# Mutations in a minibinder against an AraC/XylS-type protein

The target is an HTH araC/xylS-type domain-containing protein from Oxalobacteraceae, possibly a single domain of it.

Target sequence: MTIRVHHPLHLLRLRFPVMFRITVLNGTLYLRNHGASKKLLCGESTAVPAFLRFDCDVMPLQHRAAEFSLEVASAPVDAHQVTERKKEWSRPLAQHIFMSPQGSWTAACVAHQWQVTPQKARARLFAEGEALRSLVREQRVAHALYMAARADGSDSHDLATIAVRSGFASMAAFSDICEEMTGVPADAFLQ

Starting binder sequence: PRLLTLEQLIEFYRKNPEFFLAAIAAAGGASASYYSVSSEDIARYLRKFLNDEEIEEFLRRIR

The predicted pose of the binder on its target:
């Protein structure tokens, strides 16, 4: 499936559970993290570190939809990219949610996996600056983007199918969360 | 109730092998490439979800 972005789209507070490479197929992307900004033109690519929050603007050309692809990336040669190793509970959990985004990710289920009480599970996440509900929503959005923009393009799905397979109750629920995160409707995906 | 079952894990791996291996490599705490993930690494990761019999079945079915 290919999602074509016909109007400017502003994605805020994205975070992938593993390193991805983003490649611009058409249009322009702007990636922002902590005041740093990077512009990607057609044909350019960049790696986004695992579990790093960023904002992304997707800008179509006047007569053509913007398009981008995602693929899993290997870590760059060293850089001593010191990611926050201290999120030892949240990082694996984010990966697990991404692997099964339709699952019922309650504190009780997480607590069972960790062999602790639900209160302790929430406290572990809170100590790392995370909340379970926000983490689930974030990773469901990440999964939807990955399905929509996979570089191998083997699956062709409409946006409603992507939303349901990513754990949203409906296309409307997905659009509401995208709007909440971006401040603008997800209409660009529907056109 | 399990968060991920044997069947869900096999299906996810078959559709997303690079993602699965990258997640395992990242769990090892290194910036290692998913190309270096061994069967022992997979087994160690799967012990969070599966018993030994299920892990052996997973490894058999993904060959």
């Amino acid at each position: 499936m290919t999602i074509r972005v016909h109007h400017p789209l502003h994605l805020l507070r994205l975070r992938f559970p593993v390193m991805f490479r983003i490649t611009v197929l058409n249009g322009t992307l702007y990636l922002r993290n902590h005041g740093a900004s990077k512009k990607l033109l057609c044909g350019e690519s960049t790696a986004v570190p695992a579990f790093l929050r960023f904002d992304c603007d997707v800008m179509p050309l006047q007569h053509r939809a913007a398009e981008f692809s995602l693929e899993v990336a290997s870590a760059p040669v060293d850089a001593h990219q010191v990611t926050e190793r201290k999120k030892e509970w949240s990082r694996p959990l984010a990966q697990h949610i991404f692997m099964s985004p339709q699952g019922s990710w309650t504190a009780a289920c997480v607590a069972h996996q960790w062999q602790v009480t639900p209160q302790k599970a929430r406290a572990r996440l809170f100590a790392e600056g995370e909340a379970l509900r926000s983490l689930v929503r974030e990773q469901r959005v990440a999964h939807a983007l990955y399905m929509a923009a996979r570089a191998d393009g083997s699956d062709s799905h409409d946006l409603a199918t992507i939303a349901v397979r990513s754990g949203f109750a409906s296309m409307a629920a997905f659009s509401d969360i995208c709007e909440e995160m971006t401040g603008v409707p997800a209409d660009a995906f529907l056109q | 109730p399990r968060l991920l079952t044997l069947e869900q894990l096999i299906e996810f791996y078959r559709k997303n092998p690079e993602f699965f291996l990258a997640a395992i490599a990242a769990a090892g705490g290194a910036s290692a490439s998913y190309y270096s993930v061994s069967s022992e690494d997979i087994a160690r990761y799967l012990r969070k979800f599966l018993n030994d019999e299920e892990i052996e079945e997973f490894l058999r079915r993904i060959r």

All structures and binding outcomes here are computed predictions, and none has been measured.

## 1. Position 16

Predicted binding verdict, aspartate in place of Asn16 in the binder: worsened. The loop asparagine hydrogen-bonds to target Arg150, whereas aspartate bonds to target Tyr146 and forms no salt bridge with the arginine. Binder Lys15 also loses its backbone bond to Arg150. Despite new contacts elsewhere, the neutral amide seems to suit this site better, and the starting design remains the current lead.

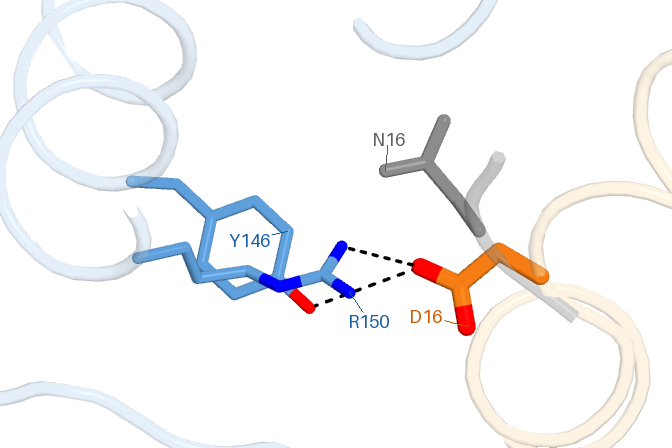
Aspartate in place of Asn16 near target Tyr146 and Arg150, with the old side chain gray, the new one orange and target residues blue. The close-ups each come from a single predicted structure, whose polar contacts are dashed; a bond that most other predictions lack is treated as absent in the text.

## 2. Position 12

Methionine in place of Phe12 appears detrimental to predicted binding. The phenylalanine, in the first helix, rests against target Met99, but the variant has no reliably modelled placement on the target. A flexible chain may be a poor substitute for the flat, rigid ring. Phe12 stays.

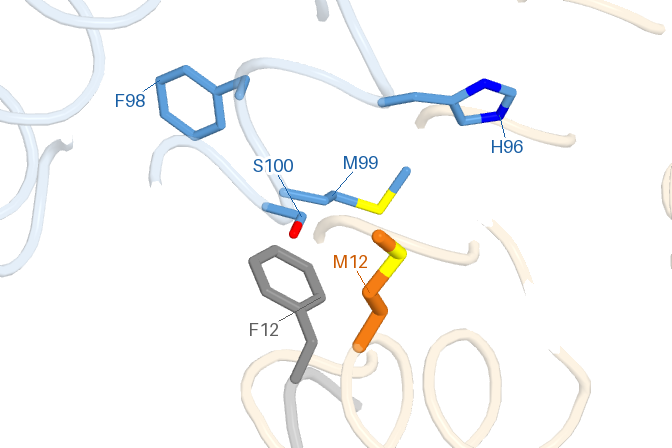
Methionine in place of Phe12, with target His96, Phe98, Met99 and Ser100.

## 3. Position 23

With leucine in place of Ala23, predicted binding is reduced. The alanine, in the second helix, lies against target Gln95. Leucine's branched side chain may fit poorly here, although the modelled complex is too uncertain to show a cause. The current lead is unchanged.

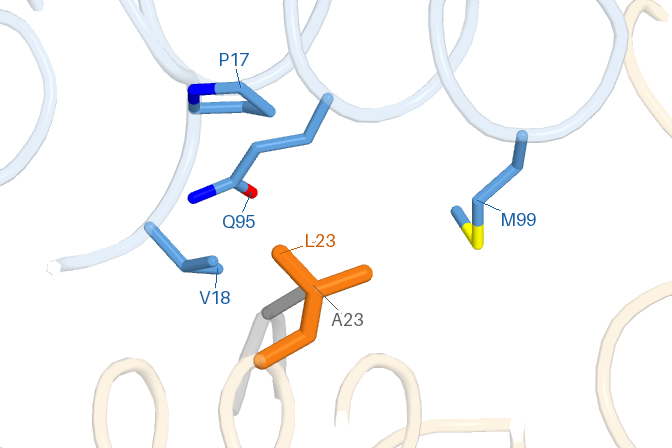
Leucine in place of Ala23, with target Pro17, Val18, Gln95 and Met99.

## 4. Position 48

Predicted binding verdict, glutamine in place of Lys48 in the binder: improved. The lysine, in the third helix, only grazes target Gln113. Glutamine lies against target His96 and hydrogen-bonds to it, while binder Tyr45 gives up its own bond to that residue. An amide can donate or accept hydrogen bonds, which plausibly suits histidine. This variant becomes the current lead.

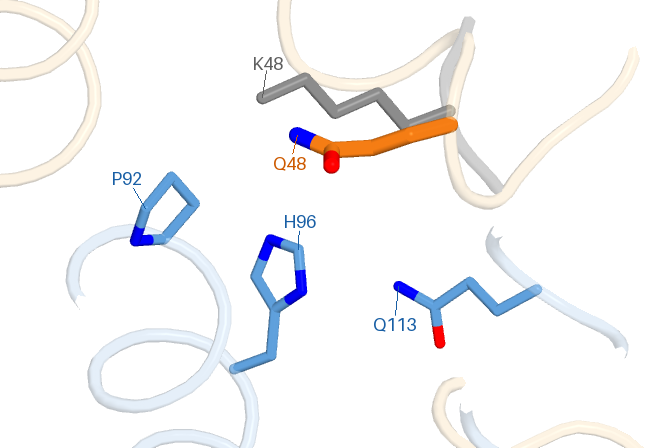
Glutamine in place of Lys48, with target Pro92, His96 and Gln113.

## 5. Position 19

Isoleucine in place of Phe19 appears unfavorable for predicted binding. From the second helix, the ring covers a hydrophobic target patch of Pro17, Val18, Phe20, Val72, Phe98 and Met99. Isoleucine adds Tyr146 but lets go of Pro17, Val18 and Met99, and binder Gln48 loses its hold on target His96. The smaller side chain probably leaves the patch underfilled, and the mutation is not kept.

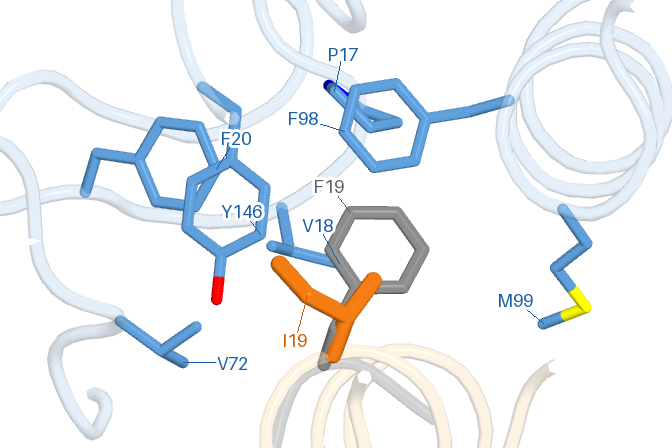
Isoleucine in place of Phe19, with target Pro17, Val18, Phe20, Val72, Phe98, Met99 and Tyr146.

## 6. Positions 15, 19 and 23

With glutamate in place of Lys15, isoleucine in place of Phe19 and methionine in place of Ala23, predicted binding is enhanced. At the end of the first helix, Glu15 trades the lysine's backbone bond to target Arg150 for a salt bridge with target Arg165. Ile19 contacts target Val18, Phe20, Val72, Phe98 and Tyr146. Where alanine met only target Gln95, Met23 also reaches Pro17, Val18, Phe98 and Met99, and makes a backbone hydrogen bond with Gln95.

Methionine thus covers surface that isoleucine vacates, and its unbranched chain may fit where leucine, tested beside Phe19, seemingly does not. Such complementarity is an inference, since the mutations arrive together. All three pass into the current lead.

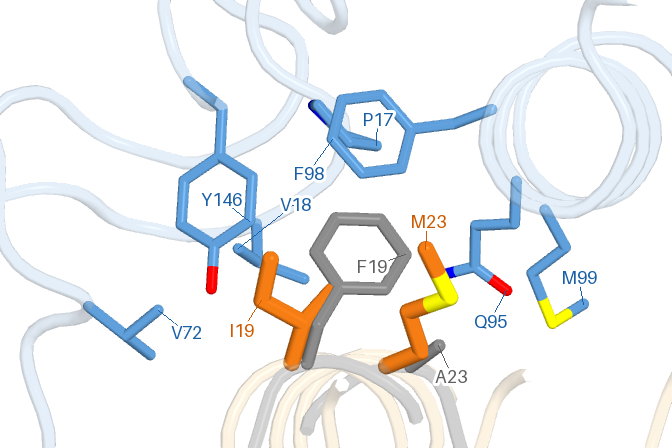
Isoleucine in place of Phe19 and methionine in place of Ala23, with target Pro17, Val18, Val72, Gln95, Phe98, Met99 and Tyr146.

## 7. Position 49

Predicted binding verdict, aspartate in place of Phe49 in the binder: improved. The phenylalanine, in the third helix, leans on target His96 and Met99. Aspartate leaves Met99 but stays against His96 and takes over the hydrogen bond from binder Gln48. Binder Arg2 and Leu3 also gain backbone bonds to target Gln113, and Leu3 reaches His96. A small polar partner for the histidine may let the binder's N-terminus settle closer. The variant becomes the current lead.

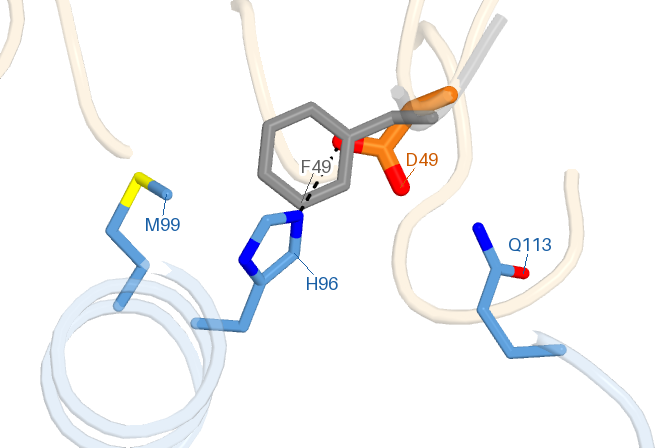
Aspartate in place of Phe49, with target His96, Met99 and Gln113.

## 8. Position 34

Isoleucine in place of Tyr34 appears inconsequential for predicted binding. The loop tyrosine lies across target Val72, Ala73 and Ser74, while isoleucine only brushes Ser74. That packing seems to contribute little, and the current lead keeps Tyr34.

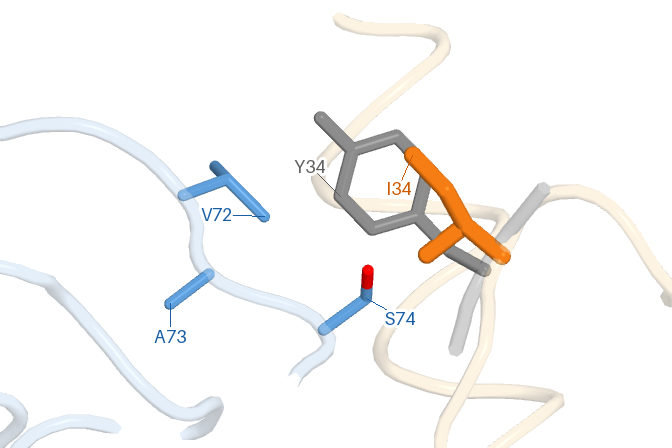
Isoleucine in place of Tyr34, with target Val72, Ala73 and Ser74.

## 9. Positions 16, 29 and 30

With serine in place of Asn16, arginine in place of Gly29 and asparagine in place of Ala30, predicted binding is sharply reduced, and no dependable complex emerges. Of these loop residues, only Asn16 has a steady contact beforehand, its hydrogen bond to target Arg150. Serine may be too short for that bond, or losing glycine may strain the loop. The effects cannot be separated, and none of the mutations is kept.

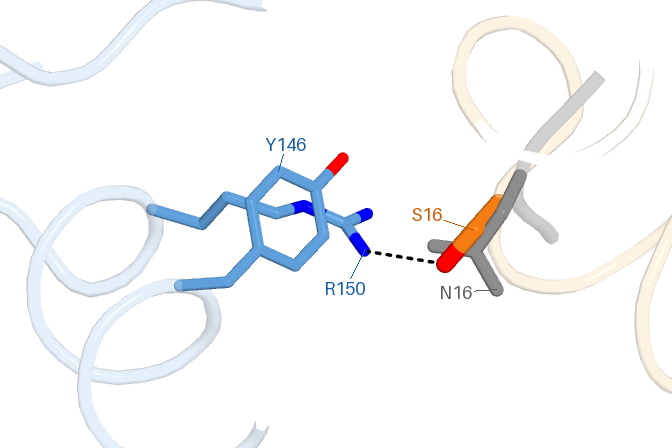
Serine in place of Asn16, with target Tyr146 and Arg150.

## 10. Position 27

Predicted binding verdict, serine in place of Ala27 in the binder: steady. At the end of the second helix, alanine's backbone hydrogen-bonds to target Arg85, whereas serine bonds to target Gln95. The exchange of polar contacts looks roughly even, and Ala27 stays.

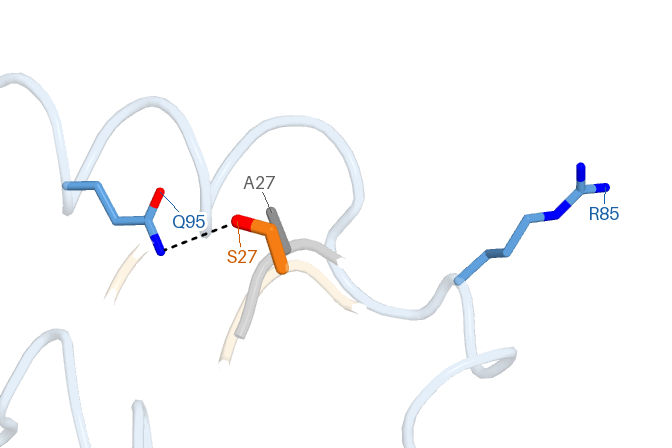
Serine in place of Ala27, with target Arg85 and Gln95.

## 11. Position 12

Tryptophan in place of Phe12 appears detrimental to predicted binding. Both rings contact target Phe98 and Met99, and tryptophan adds a hydrogen bond to the Met99 backbone. However, binder Leu9 parts from target Met99, binder Met23 from target Pro17, and binder Leu3 loses its backbone bond to target Gln113. The larger ring may displace its neighbors. Together with the methionine result, this suggests a site matched to the shape of phenylalanine, which stays.

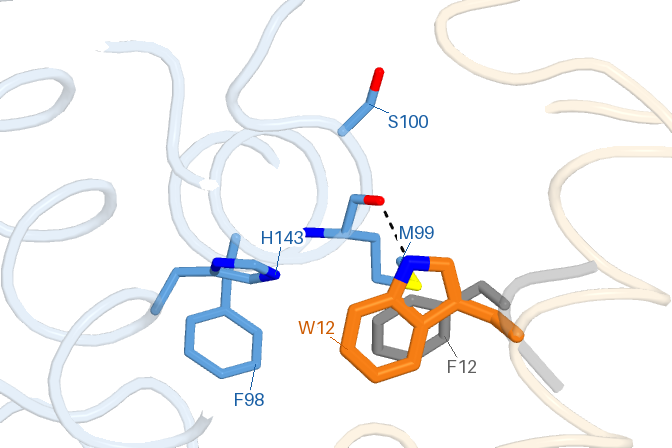
Tryptophan in place of Phe12, with target Phe98, Met99, Ser100 and His143.

## 12. Position 30

With tyrosine in place of Ala30, predicted binding is essentially unaltered. Neither residue makes lasting contact with the target from this loop, so the added ring probably has nothing to grip. The current lead keeps alanine.

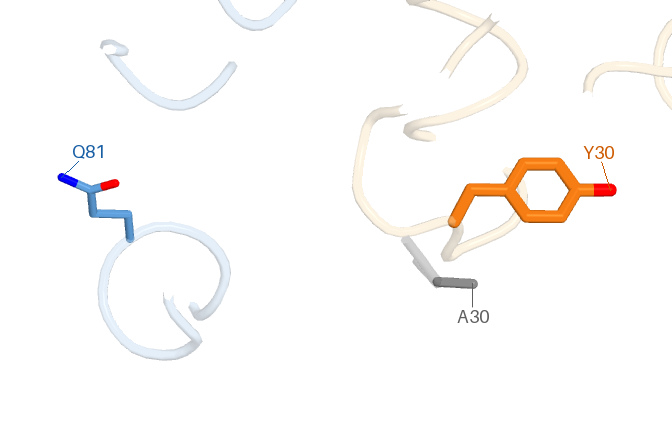
Tyrosine in place of Ala30, with target Gln81.

## 13. Position 48

Predicted binding verdict, phenylalanine in place of Gln48 in the binder: worsened. Both residues lie against target His96 and make a backbone bond to target Gln113, but binder Tyr45 now loses its packing with target Gln95. These contacts explain little, though a bulky nonpolar ring may suit the polar surroundings less well than an amide. Gln48 stays.

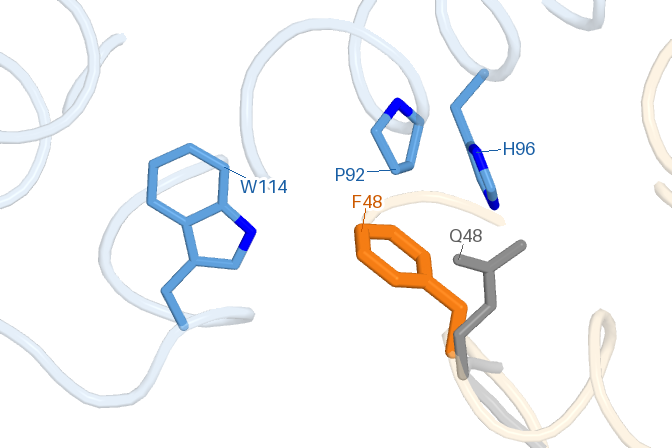
Phenylalanine in place of Gln48, with target Pro92, His96 and Trp114.

## 14. Position 33

Threonine in place of Ser33 appears neutral for predicted binding. The loop serine scarcely reaches target Ser74. Threonine, with its extra methyl group, rests against it, while binder Tyr34 loses target Ala73. These small shifts may cancel, and Ser33 is retained.

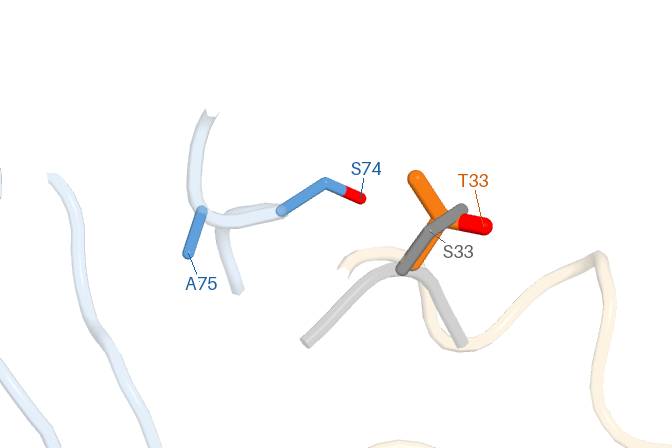
Threonine in place of Ser33, with target Ser74 and Ala75.

## 15. Position 34

With alanine in place of Tyr34, predicted binding is about the same. Tyrosine's packing against target Val72, Ala73 and Ser74 shrinks to a glancing contact with Ser74. Binder Glu15 and Asn16 also lose their hydrogen bonds to target Arg150. Neither the ring nor those bonds therefore seems essential in this background. The current lead is unchanged.

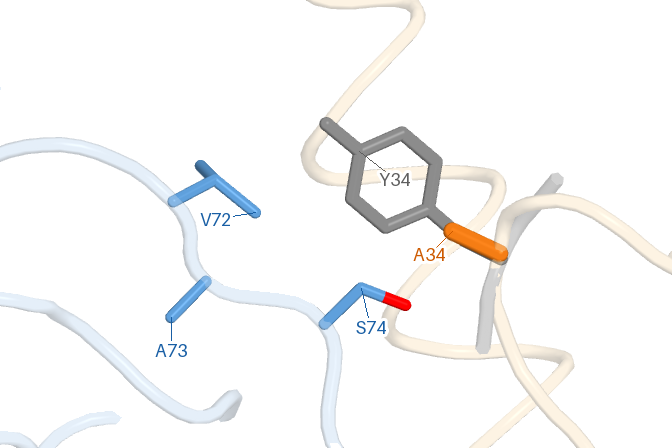
Alanine in place of Tyr34, with target Val72, Ala73 and Ser74.

## 16. Position 15

Predicted binding verdict, glutamine in place of Glu15 in the binder: steady. In the current lead, Glu15 is modelled with a backbone bond to target Arg150 rather than the earlier salt bridge. Glutamine only skims Arg150, and binder Arg2 loses its backbone bond to target Gln113. The negative charge seems dispensable, which points tentatively to positions 19 and 23 as the source of the gain in variant 6. Glu15 stays.

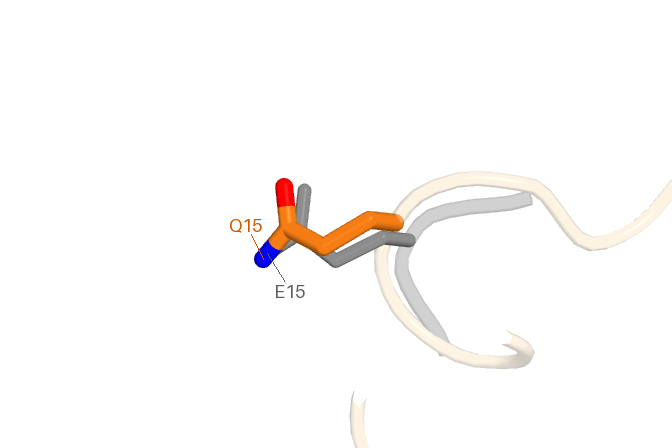
Glutamine in place of Glu15, with no target residue close enough to be drawn.

## The final design

The best design overall is variant 7, which differs from the start by Glu15, Ile19, Met23, Gln48 and Asp49. Its predicted binding is far better than that of the starting design, and its interface is modelled with confidence.

Final binder sequence: PRLLTLEQLIEFYRENPEIFLAMIAAAGGASASYYSVSSEDIARYLRQDLNDEEIEEFLRRIR

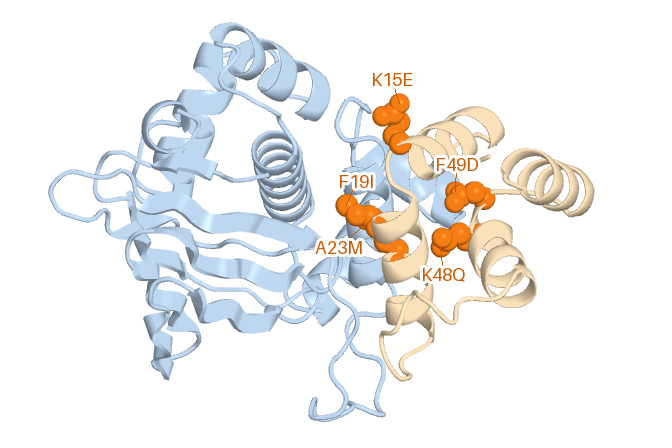
The final complex, with the target pale blue, the binder pale orange and the side chains that differ from the start as orange spheres.

## What the predictions favor

The predictions favor close hydrophobic coverage of target Pro17, Val18, Phe20, Val72, Phe98 and Met99. Binder position 12 does best with phenylalanine, and isoleucine at 19 is favored in the company of methionine at 23. Binder Leu4, Leu9 and Phe20 also surround target Met99, though they are not varied here.

Around target His96, the predictions favor polar partners: glutamine at binder position 48 and aspartate at 49. In the final model, binder Arg2 and Leu3 make backbone bonds to nearby target Gln113. Beside target Arg150, asparagine is preferred at binder position 16. Positions 15, 27, 30, 33 and 34 tolerate the single mutations tested on them, with no predicted gain.

The changes to avoid, on these predictions, are methionine or tryptophan at 12, aspartate at 16, isoleucine at 19 or leucine at 23 as lone mutations, phenylalanine at 48, and the combination of Ser16, Arg29 and Asn30.